Minibinder design against bovine protein phosphatase Mn(2+)-dependent 1K

The target was protein phosphatase Mn(2+)-dependent 1K from Bos taurus.

Target sequence: DDRWVMPTCHSSTSEPKWSRFDPDGSGRPATWDNFGIWDNRLEEPILLPPSIKYGKPIPKVSLQNVGSASQIGKRKENEDRFGFAQLTNEVLYFAVYDGHGGPAAADFCHTHMEKCILDLLPKEENLETVLTLAFLEIDKTFARHAHLSADATLLTSGTTATVALLRDGIELVIASVGDSRAILCRKGKPMKLTIDHTPERKDEKERIKKCGGFVAWNSLGQPHVNGRLAMTRSLGDLDLKTSGVIAEPETKRIKLHHADDSFLVLTTDGINFMVNSQEICDFVNQCHDPNEAAHAVTEQAIQYGTEDNTTAVVVPFGAWGKYKNSEITFSFSRSFASSGRWA

Starting binder sequence: SSKLVLFEIIIEKKGDGFKYDLEMKDNDGNIRRETIEIDDKGLSDKELALKIAEKVDEILAPDYDAEFKNVRIDLKTGKMRAKVLARKKEN

In silico complex, binder last:
Amino acid sequence: DDRWVMPTCHSSTSEPKWSRFDPDGSGRPATWDNFGIWDNRLEEPILLPPSIKYGKPIPKVSLQNVGSASQIGKRKENEDRFGFAQLTNEVLYFAVYDGHGGPAAADFCHTHMEKCILDLLPKEENLETVLTLAFLEIDKTFARHAHLSADATLLTSGTTATVALLRDGIELVIASVGDSRAILCRKGKPMKLTIDHTPERKDEKERIKKCGGFVAWNSLGQPHVNGRLAMTRSLGDLDLKTSGVIAEPETKRIKLHHADDSFLVLTTDGINFMVNSQEICDFVNQCHDPNEAAHAVTEQAIQYGTEDNTTAVVVPFGAWGKYKNSEITFSFSRSFASSGRWA
Amino acid sequence: SSKLVLFEIIIEKKGDGFKYDLEMKDNDGNIRRETIEIDDKGLSDKELALKIAEKVDEILAPDYDAEFKNVRIDLKTGKMRAKVLARKKEN
């Protein structure tokens, strides 16, 4: 019911409009198969102007197709935040923030990070540098905000931050502090773009000790900085900065391959403990719609038993739908330990 | 209280018989390997998933109180995965 509409009857070209998806002149047909989206099409691909510069088709990543889900779980409030936006004609922004010690730090990041990045973009060409400077500035500004407010509870508010920038549809840069994650699904397999900042990581532990902090384990065997924080890098947590908790992110730059890259997914730790990276890819690849996929991931973490806030952001790329799996899932709702029956 | 363990179990049929190999990995990366037998003649995928869950529960019961979460079956390869949330029994 949508296929017979002609783009224009005034066209003098001998080729249909869609046949011009081959901007690099390779001679291969520019087809949906080159983008990996023909089976599970979200929209007809629109080629970005950088396709000419790079000599290959680069499909537009549309914010309308970003999926997201955030659920409170069994907590009294949801301290997770997320966002996505077009910062400039060339740069897209995606982020998750997993707050702790109240929502103030996560709210601050959600409110101010976009503008901080936008102000830096004209001044710095390297996006890894842009994000590093932005994280440090946001941390500094939050500290000033907390001191001016005279609200001592802000000193113990903090957040993970995992922020992605996509420039020209092809340059993906991630910056992260904490244990939220960014995963790129390439050829149906997860590529982890972040490494958790935990106190058991040797380099992180050494910095904590060098700064006068210590690592202690709770009753569940989980390590904590000064017995309080399960991560070694964060924004906020101002009272732990003197113990080696830093805001400097680790960054990663990667070039997207839209023929093989299906999506980027950002997840907070309520998901990550329960659902491993391959499972996330598998569940997302079972869904036709990115919003459905984000909901499926958060719902699966809840089904697995998470009580924490769960947040997922799913950003589809050119290969969306290309790596559908042939897997079926049988879910159980009760223990086999007593009777062996299931529901 | 008791420590929670999250098992991911890879299950693969060996040959033409009734033997299935299990590779059970906990969230600390420890790996335990077992072999089970399931007479799978005439079983639906759902019935097979239930039999697998029963056998895994038997394996875990000495040491764990287990809640079996799912079995996933790859229809192309026949490989199966199971997710189990378990609480280690105290001495």

All structures were computer models, and the effects on binding were predicted from them rather than measured.

1. K46->R + E67->I + V71->E + R72->K brought a large predicted loss in complex formation relative to the starting design, which remained the baseline. In that design, binder R72 formed salt bridges with target D282 and E327, while binder K46, E67 and V71 lay against target F330, S335 and F332, respectively. The variant could not be placed reliably. A carboxylate beside F332 and the loss of arginine's broad charged group were both plausible costs.

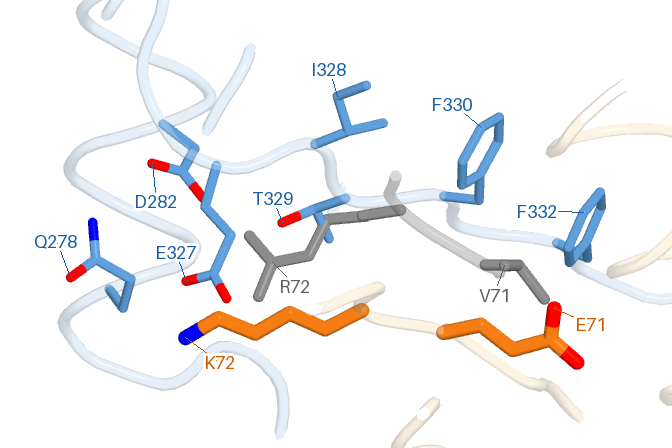
R72->K and V71->E near target D282, E327, F330 and F332, with old side chains in gray, new ones in orange and target residues in blue. Only one of the repeated predictions is pictured each time, with dashes for its possible hydrogen bonds; the text goes by what most predictions agree on, which may be fewer bonds.

2. A66->V yielded a binder predicted to grip the target less firmly than the baseline, and was dropped. On binder strand 4, A66 had only grazed target F336, and valine made no consistent contact. Binder K69 gained packing against target Q303, so the contacts did not explain the decline.

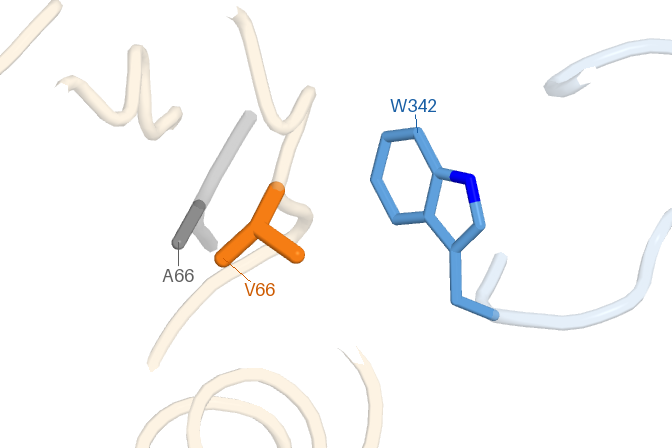
A66->V, shown with target W342.

3. E67->D + K69->R + R72->L + K76->E appeared highly detrimental to predicted binding and was rejected. The replacements ran along binder strand 4 into the next loop, where K76 had touched target S326. No dependable complex emerged. Leucine could not reproduce the salt bridges of binder R72, a likely cost, although the other replacements may have contributed.

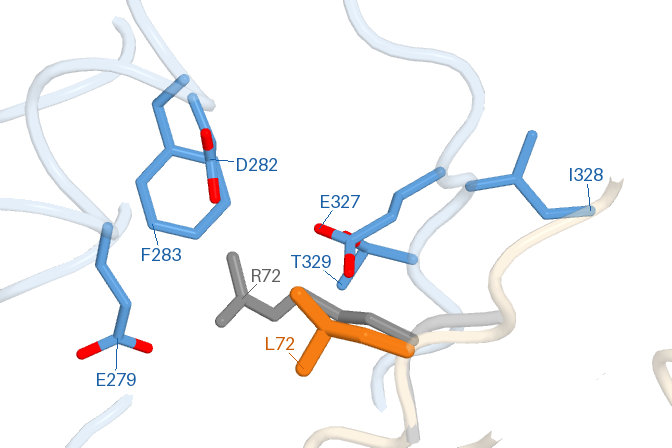
R72->L among target E279, D282, F283, E327 and T329.

4. Under N70->P + R72->L, predicted affinity fell sharply, and the baseline stood. Binder N70 had hydrogen-bonded to target Y304, between two residues whose backbones paired with the target's strand. The variant's position was uncertain, but proline probably distorted this pairing, while leucine again removed the charge facing target D282 and E327.

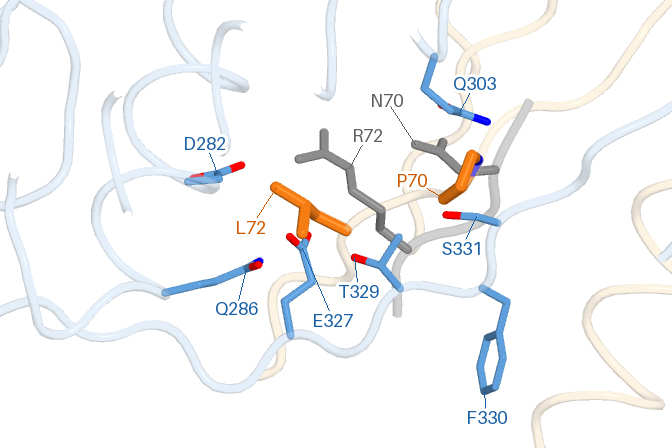
R72->L and N70->P laid onto the earlier design's pose, near target D282, E327, T329 and S331.

5. For E8->K + D57->L + N70->I + R72->L, binding was expected to be far weaker than the baseline's, and the variant was discarded. It had no well-defined binding mode. The replacements removed the binder side chains that had bonded to target N276 (E8), Y304 (N70), and D282 and E327 (R72), whereas D57 in helix 1 had lacked a regular partner. The loss could not be assigned to any one position.

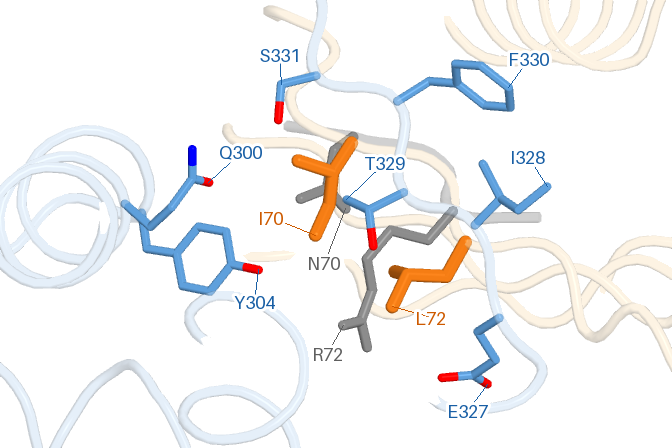
R72->L and N70->I beside target Q300, Y304, E327 and T329.

6. A66->R + K69->M made about no difference to predicted complex formation, so the baseline was kept. Binder R66 hydrogen-bonded to the backbone of target F332 and S333, and binder E67 gained a salt bridge to target R334. Binder M69 preserved the backbone pairing with target F332 but gave up lysine's contacts with Q303 and Y304, and binder R72 lost its packing against target F283. Gains and losses may have cancelled.

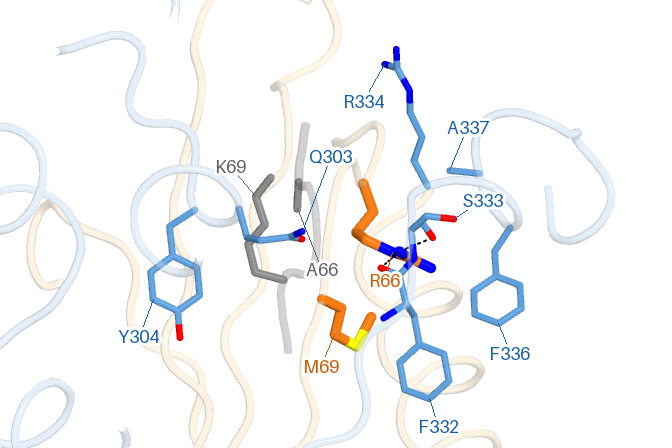
K69->M and A66->R with target Q303, Y304, F332, S333 and R334.

7. E8->R gave a binder predicted to hold the target far less firmly, and was not retained. On binder strand 1, E8 had hydrogen-bonded to target N276 while lying near the like charge of target E279. Reversing the charge might have relieved that repulsion, yet no reliable complex formed in the model. The longer arginine may have fitted poorly or competed with binder K83, which already paired with E279.

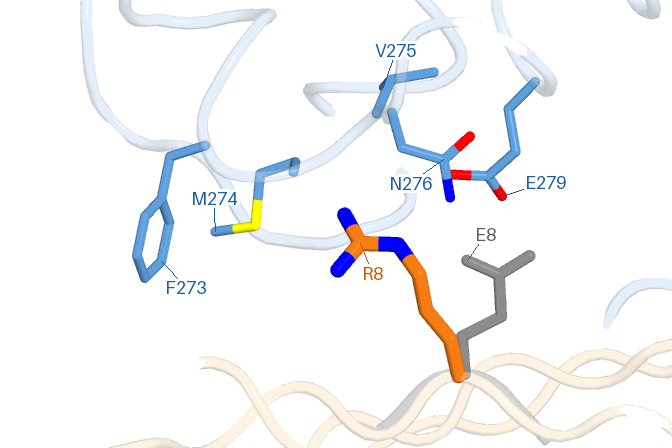
E8->R laid onto the earlier design's pose, near target M274, N276 and E279.

8. K69->G + N70->T appeared detrimental to modelled binding and was set aside. Both original side chains on binder strand 4 had rested against target Y304, with hydrogen bonds from K69 to target Q303 and from N70 to Y304. The variant's placement was unresolved. Glycine may have loosened the strand, but its effect was not separated from threonine's.

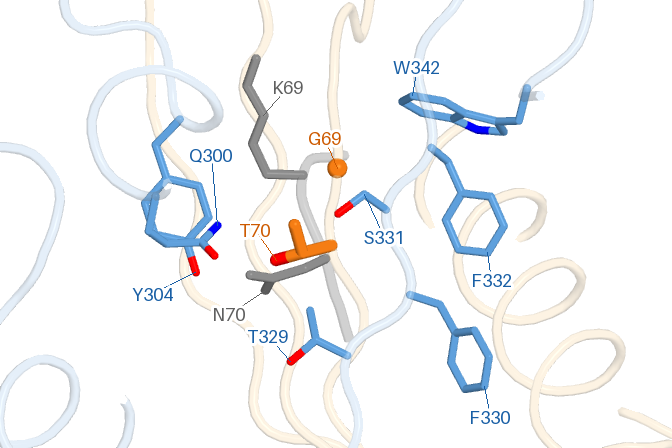
N70->T and K69->G near target Q300, Y304, S331 and F332.

9. Under A66->F + E67->Q, computed affinity dropped steeply, leaving the baseline in place. These residues of binder strand 4 had made only modest contact, A66 with target F336 and E67 with target S335. Without a trustworthy model of the new complex, those contacts did not account for so large a loss.

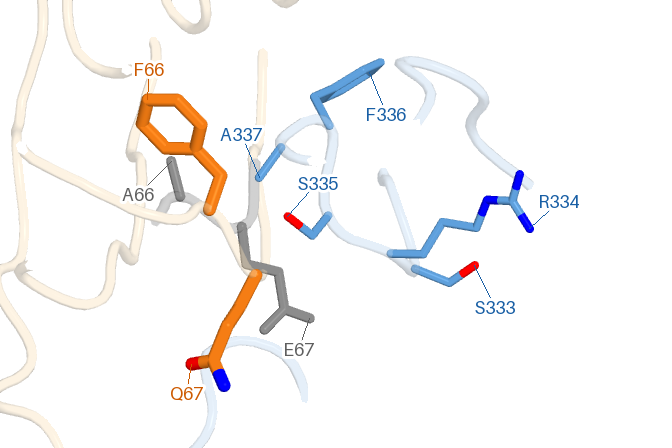
E67->Q and A66->F laid onto the earlier design's pose, along target S333 to A337.

10. For K69->G alone, binding was expected to be weaker than the baseline's, and the replacement was dropped. Glycine kept the backbone bond to target F332 but lost the contacts with target Q303 and Y304, and binder R72 came away from target F283. New contacts from binder D57 to target W342 and from binder A66 to target R334 evidently did not compensate. Position 69 seemed to need a side chain for packing or strand rigidity.

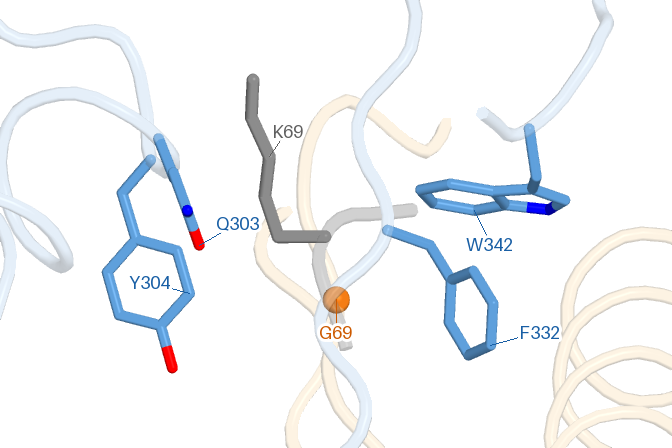
K69->G with target Q303, Y304, F332 and W342.

11. K46->L + I73->T led to a predicted loss in complex formation and was rejected. Binder K46 in helix 1 and I73 in strand 4 had both pressed against target F330. The variant had no clear docking position, but the smaller, polar threonine plausibly covered that aromatic ring less well. A contribution from leucine could not be excluded.

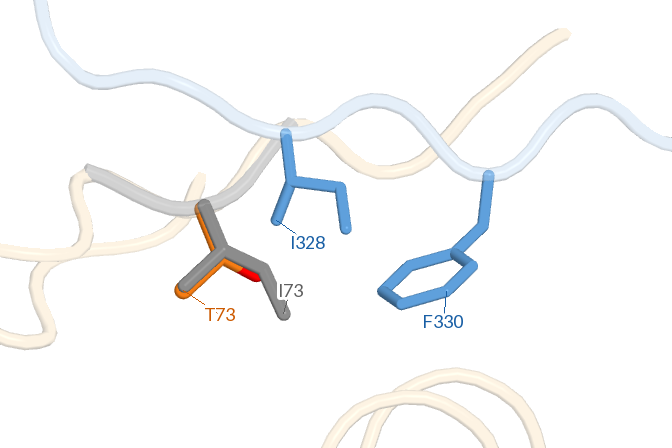
I73->T beside target I328 and F330.

12. K14->P + K69->M yielded a binder predicted to grip more firmly, and it became the baseline. Binder M69 kept the backbone bond to target F332 and exchanged lysine's contacts with Q303 and Y304 for packing against target W342, a suitable partner for a flexible, nonpolar side chain. Binder D57 also engaged W342, and the backbone of binder A66 bonded to target R334. Loop position 14 had no lasting target contact before or after, though proline may have stiffened the binder. Neither replacement was tested alone.

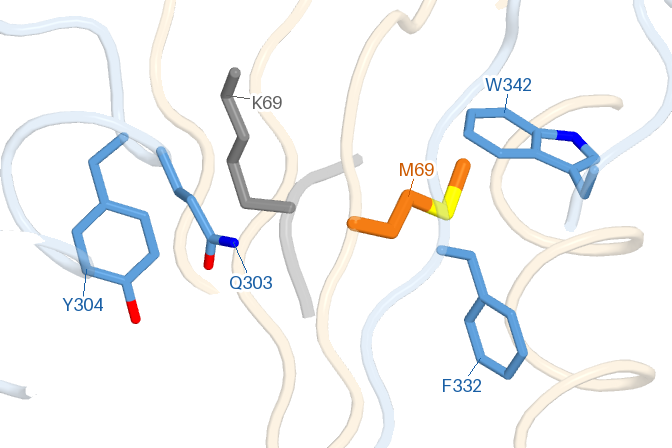
K69->M among target Q303, Y304, F332 and W342.

13. F68->I appeared beneficial to predicted binding and was carried forward. In the baseline's model, F68 on binder strand 4 lay against target Q303, Y304 and S331. Isoleucine instead met target F332 and W342, while binder V71 gained contact with F332 and binder M69 with Y304. Better packing around these aromatic rings may have outweighed the losses, which included a salt bridge from binder D57 to target R334.

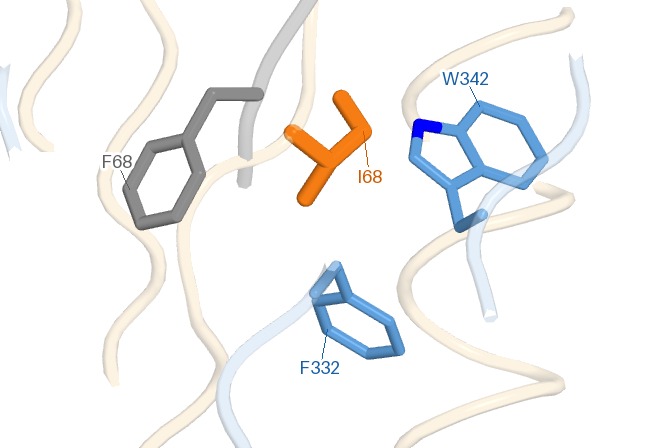
F68->I near target F332 and W342, with the earlier binder laid onto the variant's pose.

14. Under E8->M + E54->S + M69->H + I73->L, predicted affinity went down markedly, and variant 13 remained the baseline. Binder E8 had bonded to target N276, binder M69 and I73 had lain against target Y304 and F330, and binder E54 had only brushed target W342. The new complex was poorly defined. Losing the hydrogen bond or reshaping two packing residues on strand 4 could each have hurt.

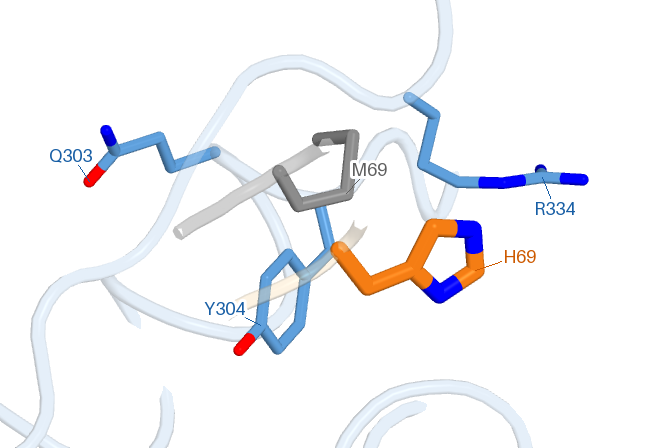
M69->H with target Q303, Y304 and R334.

15. For L50->I + D57->L + D74->V + K83->H, binding was expected to be much weaker, so the baseline was unchanged. In binder helix 1, L50 and D57 had contacted target F332 and W342. Binder D74 had hydrogen-bonded to target S326, and K83 on strand 5 had formed a salt bridge with target E279. No convincing arrangement was found. Valine and the shorter, mostly neutral histidine were unlikely to preserve those polar links, although the helix replacements may also have mattered.

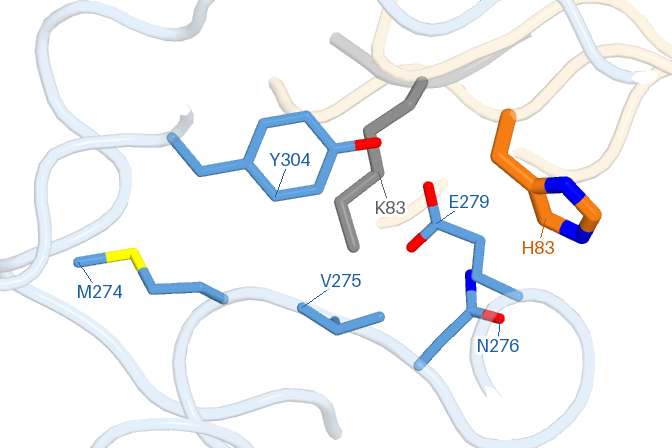
K83->H near target M274, E279 and Y304.

16. D40->A + E54->D + I68->S + N70->T produced a predicted gain in complex formation and was adopted. Binder S68 traded isoleucine's aromatic neighbours for a hydrogen bond to the backbone of target Q303. Binder T70 bonded to target Q300 and S331 instead of Y304, and binder D54 bonded to target W342. Binder D57 regained its salt bridge to target R334, while loop position 40 stayed out of contact. The short polar side chains seemed to suit these partners, but the credit belonged to the combination.

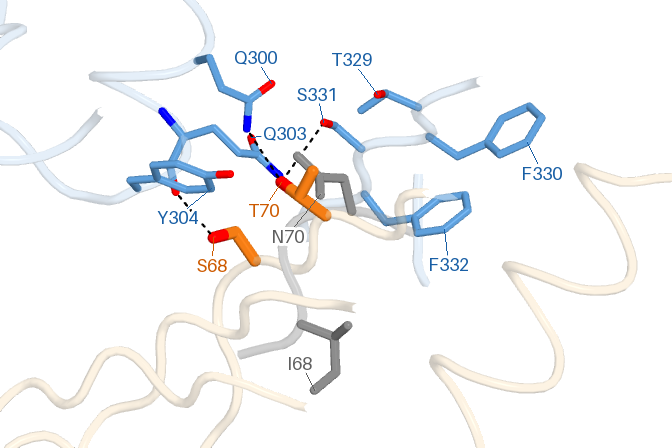
N70->T and I68->S among target Q300, Q303, Y304 and S331.

Variant 16 was the best design overall, with far better predicted binding than the start. Its net changes were K14->P + D40->A + E54->D + F68->S + K69->M + N70->T.

Final binder sequence: SSKLVLFEIIIEKPGDGFKYDLEMKDNDGNIRRETIEIDAKGLSDKELALKIADKVDEILAPDYDAESMTVRIDLKTGKMRAKVLARKKEN

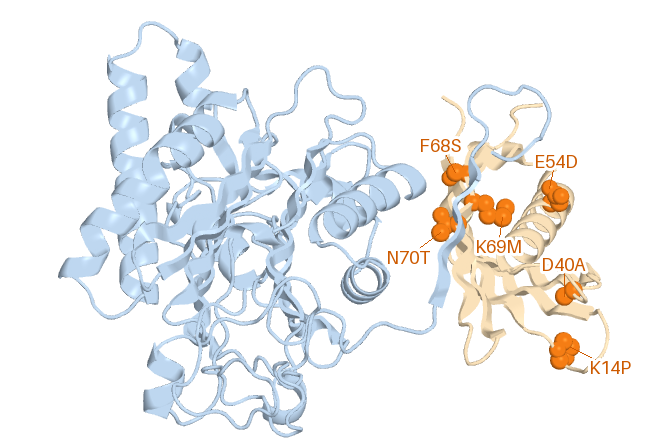
The whole final complex, with the target in pale blue, the binder in pale orange and side chains that differ from the start as orange spheres.

The predictions favored a binder whose strand 4 and following loop paired with the target's backbone, through binder positions 67, 69, 71, 73 and 75 opposite target R334, F332, F330, I328 and S326. They also favored nonpolar cover for target F330, F332 and W342, supplied largely by binder A49, L50, A53, M69 and I73, while binder L6 and L85 met target Y304.

Around that core, the best model had small hydroxyl side chains at binder positions 68 and 70, and aspartates at 54 and 57 facing target W342 and R334. Binder R72, R81 and K83 supplied positive charge to the target's acidic E279, D282 and E327. Every variant that replaced R72 was predicted to bind far more weakly, although none changed it alone.

The clearest replacements to avoid were arginine at binder position 8, valine at 66 and glycine at 69, each unfavorable by itself. With less certainty, because they came in combinations, the predictions also disfavored proline within the paired strand, charged or polar residues at 71 and 73, and the loss of D74 or K83.